# Mutating a nanobody against a Rhodococcus protein

The target is the colicin D immunity protein domain-containing protein from Rhodococcus.

Target sequence: MSAIGRAAEQALIFIPTIEAFVDGRNNADVFEKAYLRLVKRTPGILEREVSEIVNGLFGDVDAYVAEDRLRGDDDLDAGQLLTCATAALVKLRQLSRDG

Starting nanobody, numbered sequentially along the chain: QVQLVESGGGLVQPGGSLRLSCAASGFTFDENLGALMGWFRQAPGQGLEAVAAIKIFTGKTYYADSVKGRFTISRDNSKNTLYLQMNSLRAEDTAVYYCAAFIVGDSPGAKRTSYWGQGTLVTVSS

The predicted pose of the binder on its target:
Amino acid sequence: MSAIGRAAEQALIFIPTIEAFVDGRNNADVFEKAYLRLVKRTPGILEREVSEIVNGLFGDVDAYVAEDRLRGDDDLDAGQLLTCATAALVKLRQLSRDG
Amino acid sequence: QVQLVESGGGLVQPGGSLRLSCAASGFTFDENLGALMGWFRQAPGQGLEAVAAIKIFTGKTYYADSVKGRFTISRDNSKNTLYLQMNSLRAEDTAVYYCAAFIVGDSPGAKRTSYWGQGTLVTVSS
């Protein structure tokens, strides 16, 4: 299987979890838990294109702080996390179509 | 049932050190990857102040400006326990210290729920 084919398959692993948040089916807190679980459970080495998107979103999830009293200037609220997740979803959908 | 039990408070002289512990039961750190835990304090006649927090999965920390460089939050997932190492203590650190956990369930629409310990008194006095 080509690197492009592997990247397309790998993108499909992450799309449902991110879609659920972007579509409003899951709130940011449920998304955070689901995304972290997904990243922990995904075996193997991701193709570079997928890895860059997945790790970028992981950093955004790490910066998300639900509790207002603990959120600093460099942290994200739920709306900012939604913006990040939407951008990641667009990129992953493109990769899944290229395969 | 989620329970948080603090320990390690007491009387200490200025410049001294204390280590607070918060033993958690009713949930495990390893099963709650999105959990945020922290220490809050309340001095007599004052509101509740956030002191330090940690994301259980990633270990990312937050500290109030008043405690940066003096206090260190940490956790031990194998012992299901949160810690606060308090060094260079000052009179203004005198307060009841509370452990808190902010946890979300697995169901769609689940809300983040806060759980609080009973508090442990820290007195910094000559």

All structures and binding changes here were predicted by computation, and none was checked by experiment.

## Around the CDR loops

The first mutant combined N32F and A110S, and predicted binding was unchanged. In the nanobody's CDR1, residue 32 only grazed target K33, whether as asparagine or phenylalanine. In CDR3, residue 110 kept its hydrogen bond to target N27, which uses the nanobody backbone and so needs no particular side chain. The starting design remained the incumbent, the best so far and the parent of the next mutant.

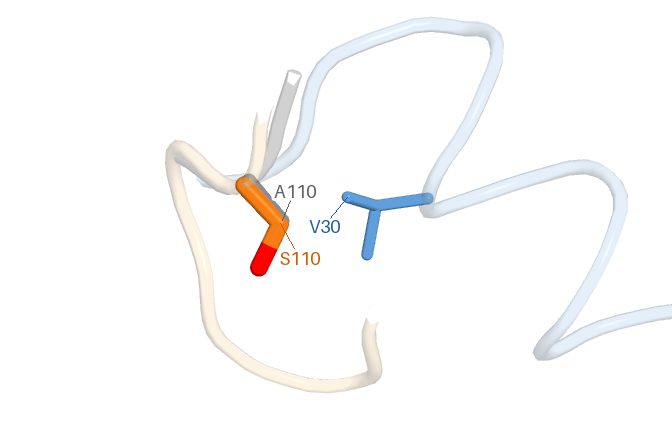
A110S near target V30, with the old side chain in gray, the new one in orange and the target in blue. The close-ups each come from a single predicted structure, whose polar contacts are dashed; the text goes by what most predictions agree on, which may be fewer bonds.

Pairing K55R with Y62W, both in CDR2, reduced predicted binding. K55 had formed a salt bridge with target E32 and hydrogen bonds to the target backbone at V61, D62 and Y64. Arginine kept only the links to E32 and Y64, while W62 gained packing against target L70. A poorer fit for arginine's broad tip is plausible, though the two mutations were not separated.

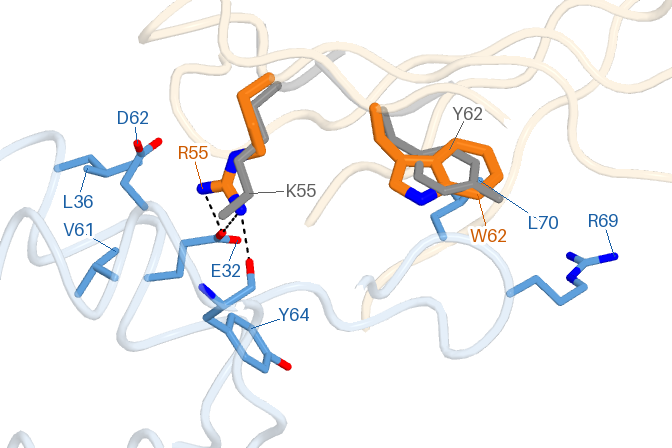
K55R and Y62W with target E32, L36, V61, D62, Y64, R69 and L70.

K60R, also in CDR2, greatly improved predicted binding. Lysine had rested against target D62 and formed a salt bridge with D75. Arginine kept both contacts and added packing on target A63, a salt bridge with D62 and a hydrogen bond to the backbone of D74. Its guanidinium group can engage several oxygens at once, which probably suits this acidic patch. The mutant became the incumbent.

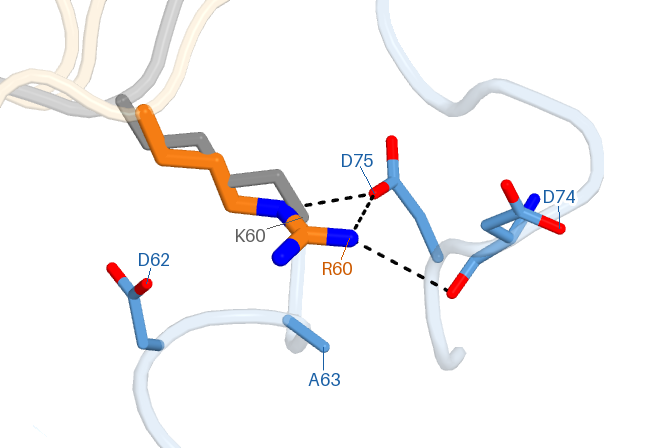
K60R with target D62, A63, D74 and D75.

With L36Y and Y62A, predicted binding was reduced. In CDR1, Y36 kept leucine's contact with target L70, reached V65 and E67, and hydrogen-bonded to the E67 backbone. Alanine at nanobody position 62, however, gave up the tyrosine's packing along target L70, R71 and G72. That loss may have outweighed the new contacts, but neither mutation was tested alone.

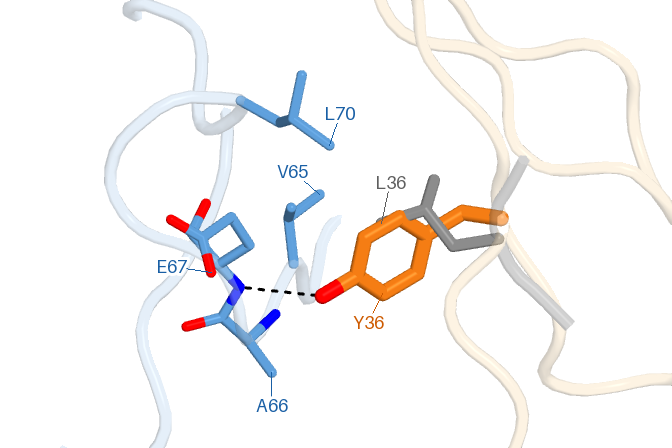
L36Y with target V65, A66, E67 and L70.

T58N together with G105D sharply reduced predicted binding. In CDR2, N58 still lay against target F58 and D62 but lacked threonine's hydrogen bond to D62. Residue 105 in CDR3 only brushed target K33 before and after. Either the missing bond or the loss of a flexible glycine could have been responsible.

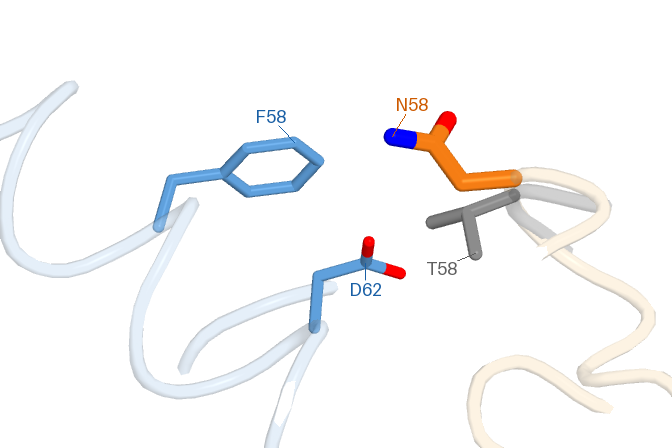
T58N beside target F58 and D62.

The CDR3 mutation T113P left predicted binding unchanged. Neither threonine nor proline made lasting contact with the target. The salt bridge between nanobody R60 and target D62 disappeared in this model, suggesting that this particular bridge was dispensable. The K60R design stayed the incumbent.

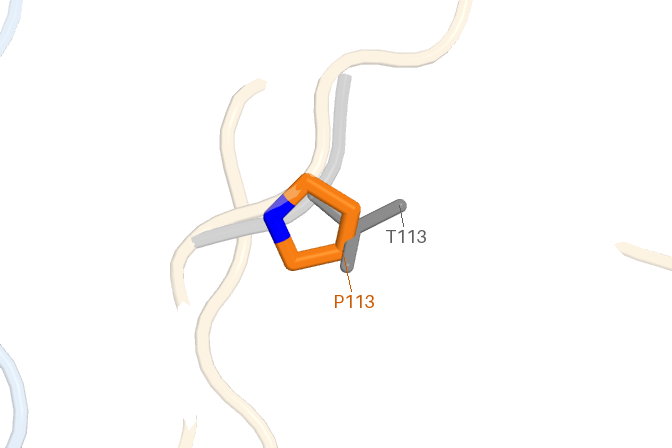
T113P, with no target residue close enough to draw.

Predicted binding was reduced by L33G in CDR1. Leucine had nestled against L36 and R37 on a target helix, whereas glycine only skimmed target K33 and L36. Nanobody F57 also lost its contact with target F58, so the leucine probably helped hold a small hydrophobic cluster together.

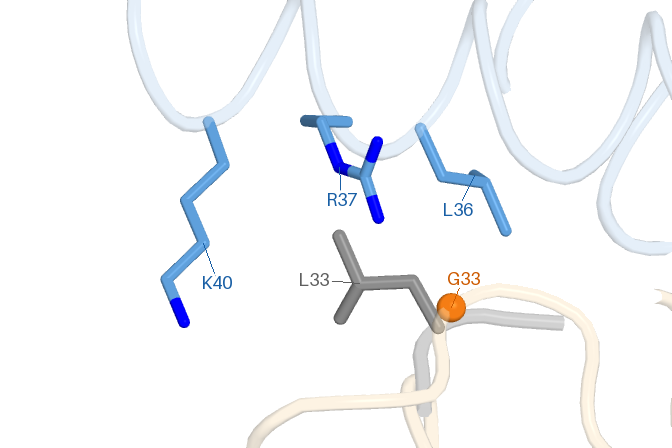
L33G with target L36, R37 and K40.

## CDR2 and the target loop around L70

The double mutant K55V and R60G showed greatly reduced predicted binding. It removed the side chains that formed salt bridges with target E32, D62 and D75, along with their hydrogen bonds to the target backbone. The nanobody could no longer be placed reliably on the target, so there were no new contacts to interpret.

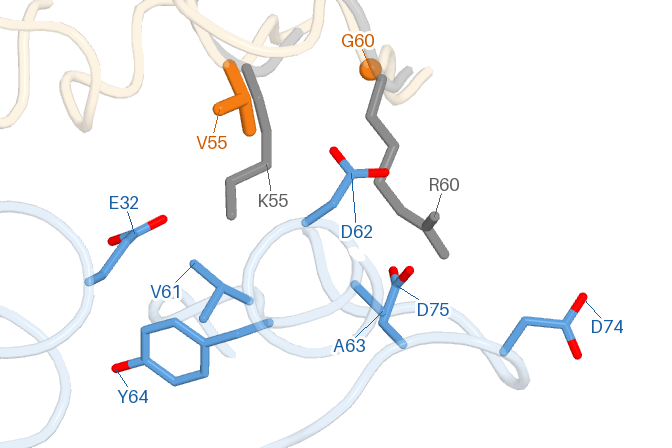
K55V and R60G with target E32, V61, D62, A63, Y64, D74 and D75.

On its own, K55Y greatly reduced predicted binding, and the modelled complex was again too uncertain to read. This time nanobody R60 was intact, which isolated the effect of position 55. A bulky, neutral ring presumably cannot replace a compact charged tip held between target E32 and the backbone at V61, D62 and Y64.

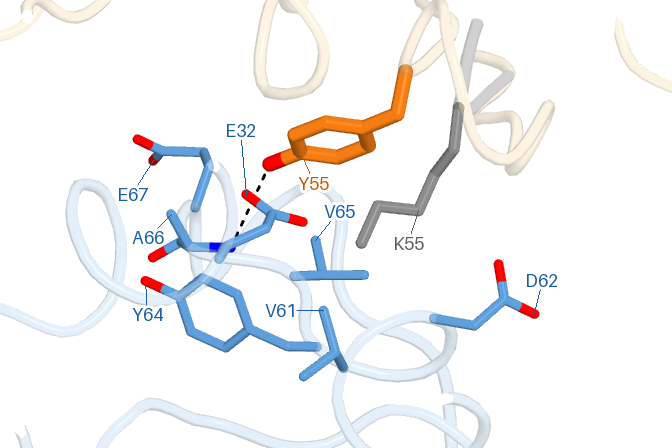
K55Y with target E32, V61, D62 and Y64 through E67.

F102N in CDR3 brought a large reduction in predicted binding. Phenylalanine had leaned on target E67 and L70, while asparagine made no persistent contact. The nanobody framework also lost its hold, as F40 parted from target R69 and L70, and A50 from R69. The aromatic ring seems to have helped seat this target loop against the framework.

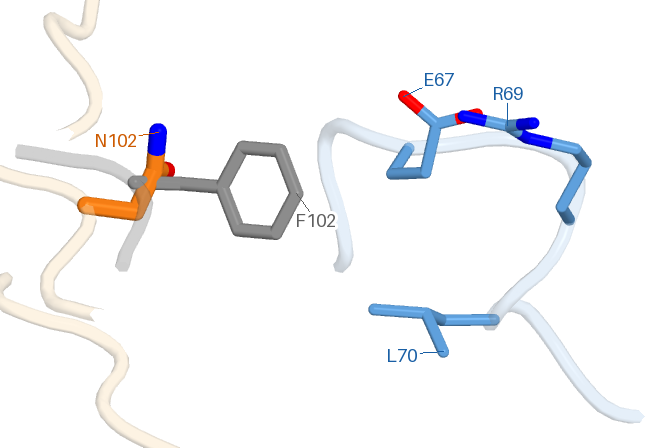
F102N with target E67, R69 and L70.

After Y62R, predicted binding was essentially unchanged, and the mutation was not kept. Arginine covered the same target residues as tyrosine: L70, R71 and G72. A long side chain can apparently do this packing job without an aromatic ring.

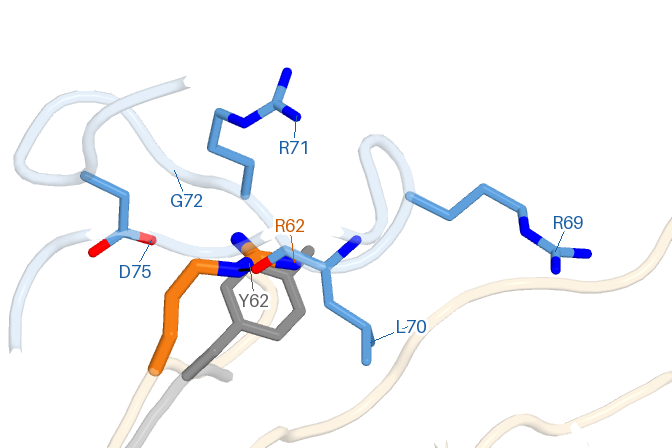
Y62R with target R69, L70, R71, G72 and D75.

R60V strongly reduced predicted binding. Valine scarcely reached target D62 and lost arginine's contacts with A63, D74 and D75 altogether. A short, nonpolar side chain offers neither charge nor hydrogen bond donors, which likely explains its poor showing among these aspartates.

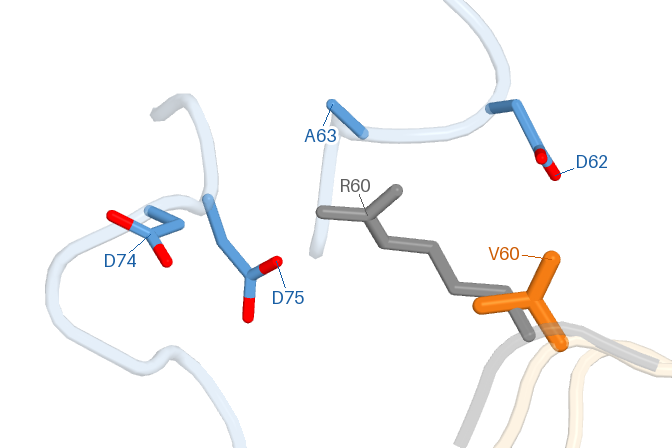
R60V with target D62, A63, D74 and D75.

## CDR1 and the target helix around K33

A35G made no appreciable difference to predicted binding. Neither alanine nor glycine at this CDR1 position engaged the target consistently, so removing the methyl group cost no contact. The incumbent still carried only K60R.

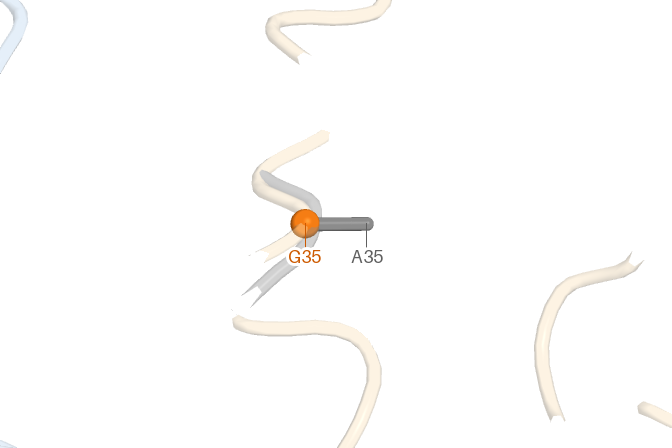
A35G, with no target residue near enough to show.

Combining G34A with S107G improved predicted binding. G34 had hardly met target E32 and L36, but alanine settled against E32 and K33. Residue 107 in CDR3 remained at the fringe, near target V30. Elsewhere, the backbone of nanobody G105 gained a hydrogen bond to target K33, while nanobody D106 lost its salt bridge with target R37.

The added methyl group is a tempting explanation, although a more flexible CDR3 could also have contributed. Both mutations joined K60R in the new incumbent.

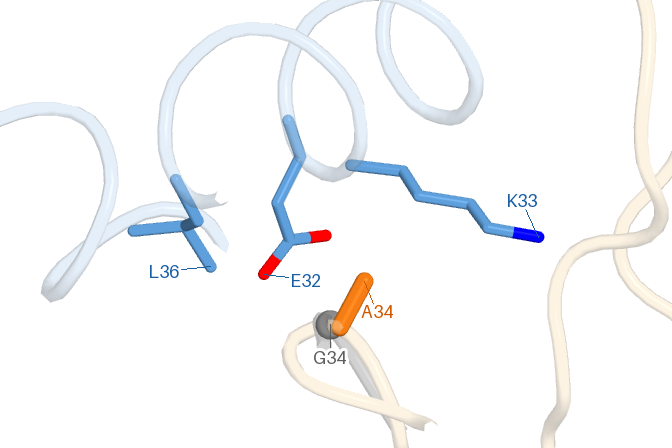
G34A with target E32, K33 and L36.

## The acidic patches facing CDR2 and CDR3

For R60Y with A110W, predicted binding was greatly reduced. Y60 still touched target D62 and A63, but it traded the D75 salt bridge for a hydrogen bond and lost the bond to the D74 backbone. W110 lost the backbone hydrogen bond to target N27 that both alanine and serine had made. Either site could have added to the decline.

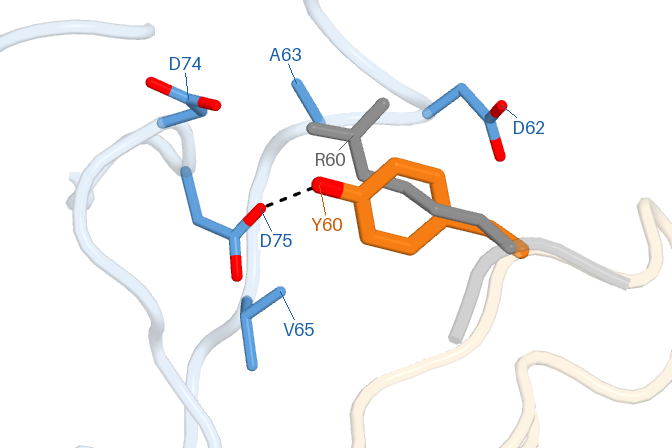
R60Y with target D62, A63, V65, D74 and D75.

A mutant carrying A34S and R60N had reduced predicted binding. Serine sat against target E32 and K33 just as alanine had. Asparagine made a hydrogen bond to the backbone of target D62 but no longer reached D74 or D75, making nanobody position 60 the likelier source of the loss.

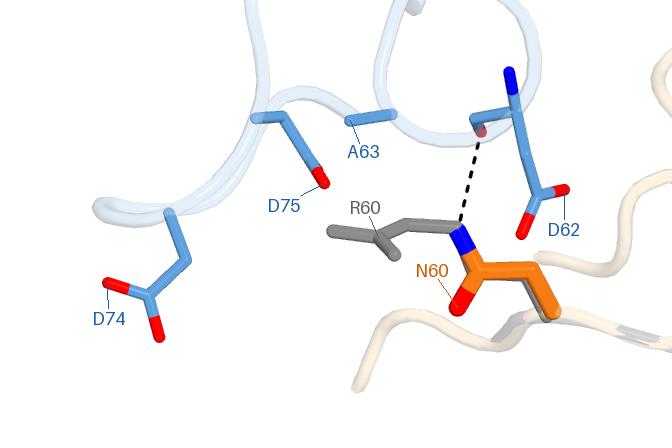
R60N with target D62, A63, D74 and D75.

Predicted binding held steady with R112L in CDR3. Leucine preserved the packing against target D29 and A66 while giving up salt bridges with D29 and E32. Those bridges may have been worth little, or the returning one between nanobody D106 and target R37 may have compensated. The incumbent kept its arginine.

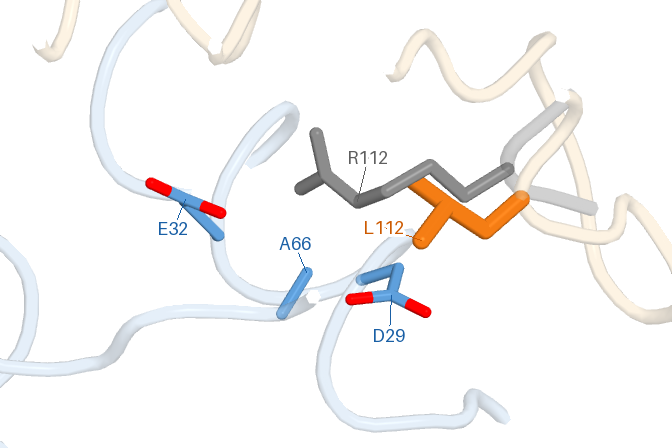
R112L with target D29, E32 and A66.

Together, F57R and R60E reduced predicted binding by a wide margin. R57 retained phenylalanine's contacts with target L36 and F58 and added a salt bridge with D62. E60 kept only a glancing contact with target D62, and nanobody T58 lost its hydrogen bond to that residue. Repulsion between glutamate and the target's aspartates is a likely cause, though F57R may share the blame.

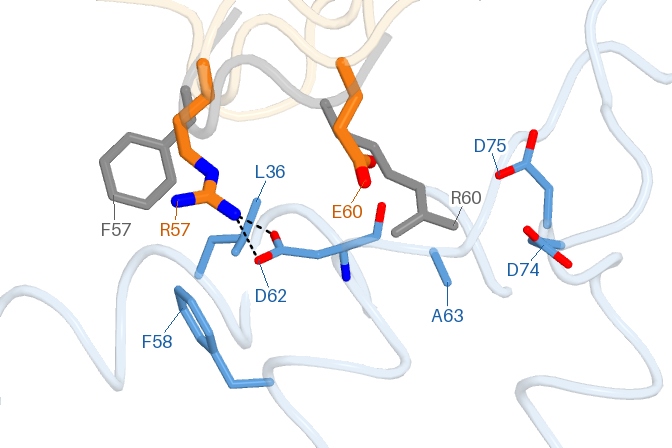
F57R and R60E with target L36, F58, D62, A63, D74 and D75.

When R60Y was paired with F102L, predicted binding was greatly reduced. Tyrosine again lacked the salt bridge with target D75 and the bond to the D74 backbone. L102 stayed against target E67 but lost L70. Both mutations removed contacts, and their effects could not be told apart.

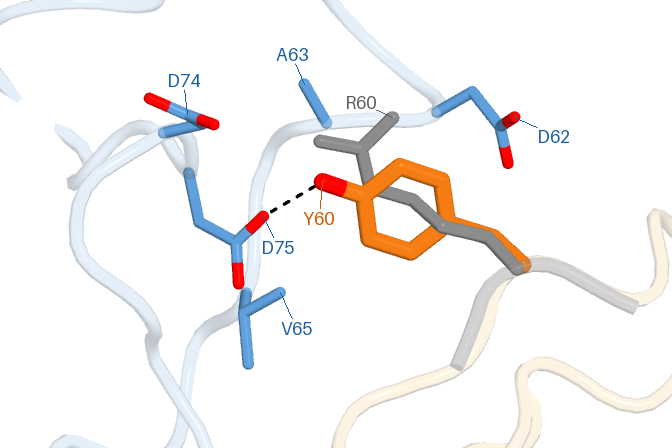
R60Y among target D62, A63, V65, D74 and D75.

## The whole interface

The best design in the series carried G34A, K60R and S107G, and its predicted binding was greatly improved over the start, with a confidently modelled interface.

Final sequence: QVQLVESGGGLVQPGGSLRLSCAASGFTFDENLAALMGWFRQAPGQGLEAVAAIKIFTGRTYYADSVKGRFTISRDNSKNTLYLQMNSLRAEDTAVYYCAAFIVGDGPGAKRTSYWGQGTLVTVSS

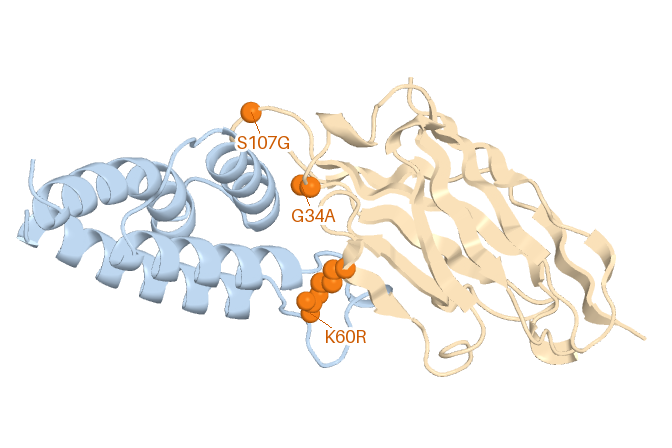
The final complex, with the target in pale blue, the nanobody in pale orange and the side chains that differ from the start as orange spheres.

Above all, the predictions favor two positive side chains in CDR2. Position 55 wants lysine, which pairs with target E32 and bonds to the backbone at V61, D62 and Y64. Position 60 wants arginine, which spans the target from D62 to D75. The two were not interchangeable, so shape appears to matter alongside charge.

Around these anchors, the models favor hydrophobic packing, with nanobody F102 against target L70 and nanobody L33 against target L36. Evidence from paired mutations, which is less certain, supports alanine at nanobody position 34, a hydrogen-bonding threonine at 58 and a large side chain at 62, where tyrosine and arginine both served. Nanobody positions 32, 35, 112 and 113 tolerated the substitutions tried, and 110 accepted serine.

The predictions argue against replacing nanobody K55, putting a neutral or acidic residue at 60, or stripping the hydrophobic side chains from 33 and 102.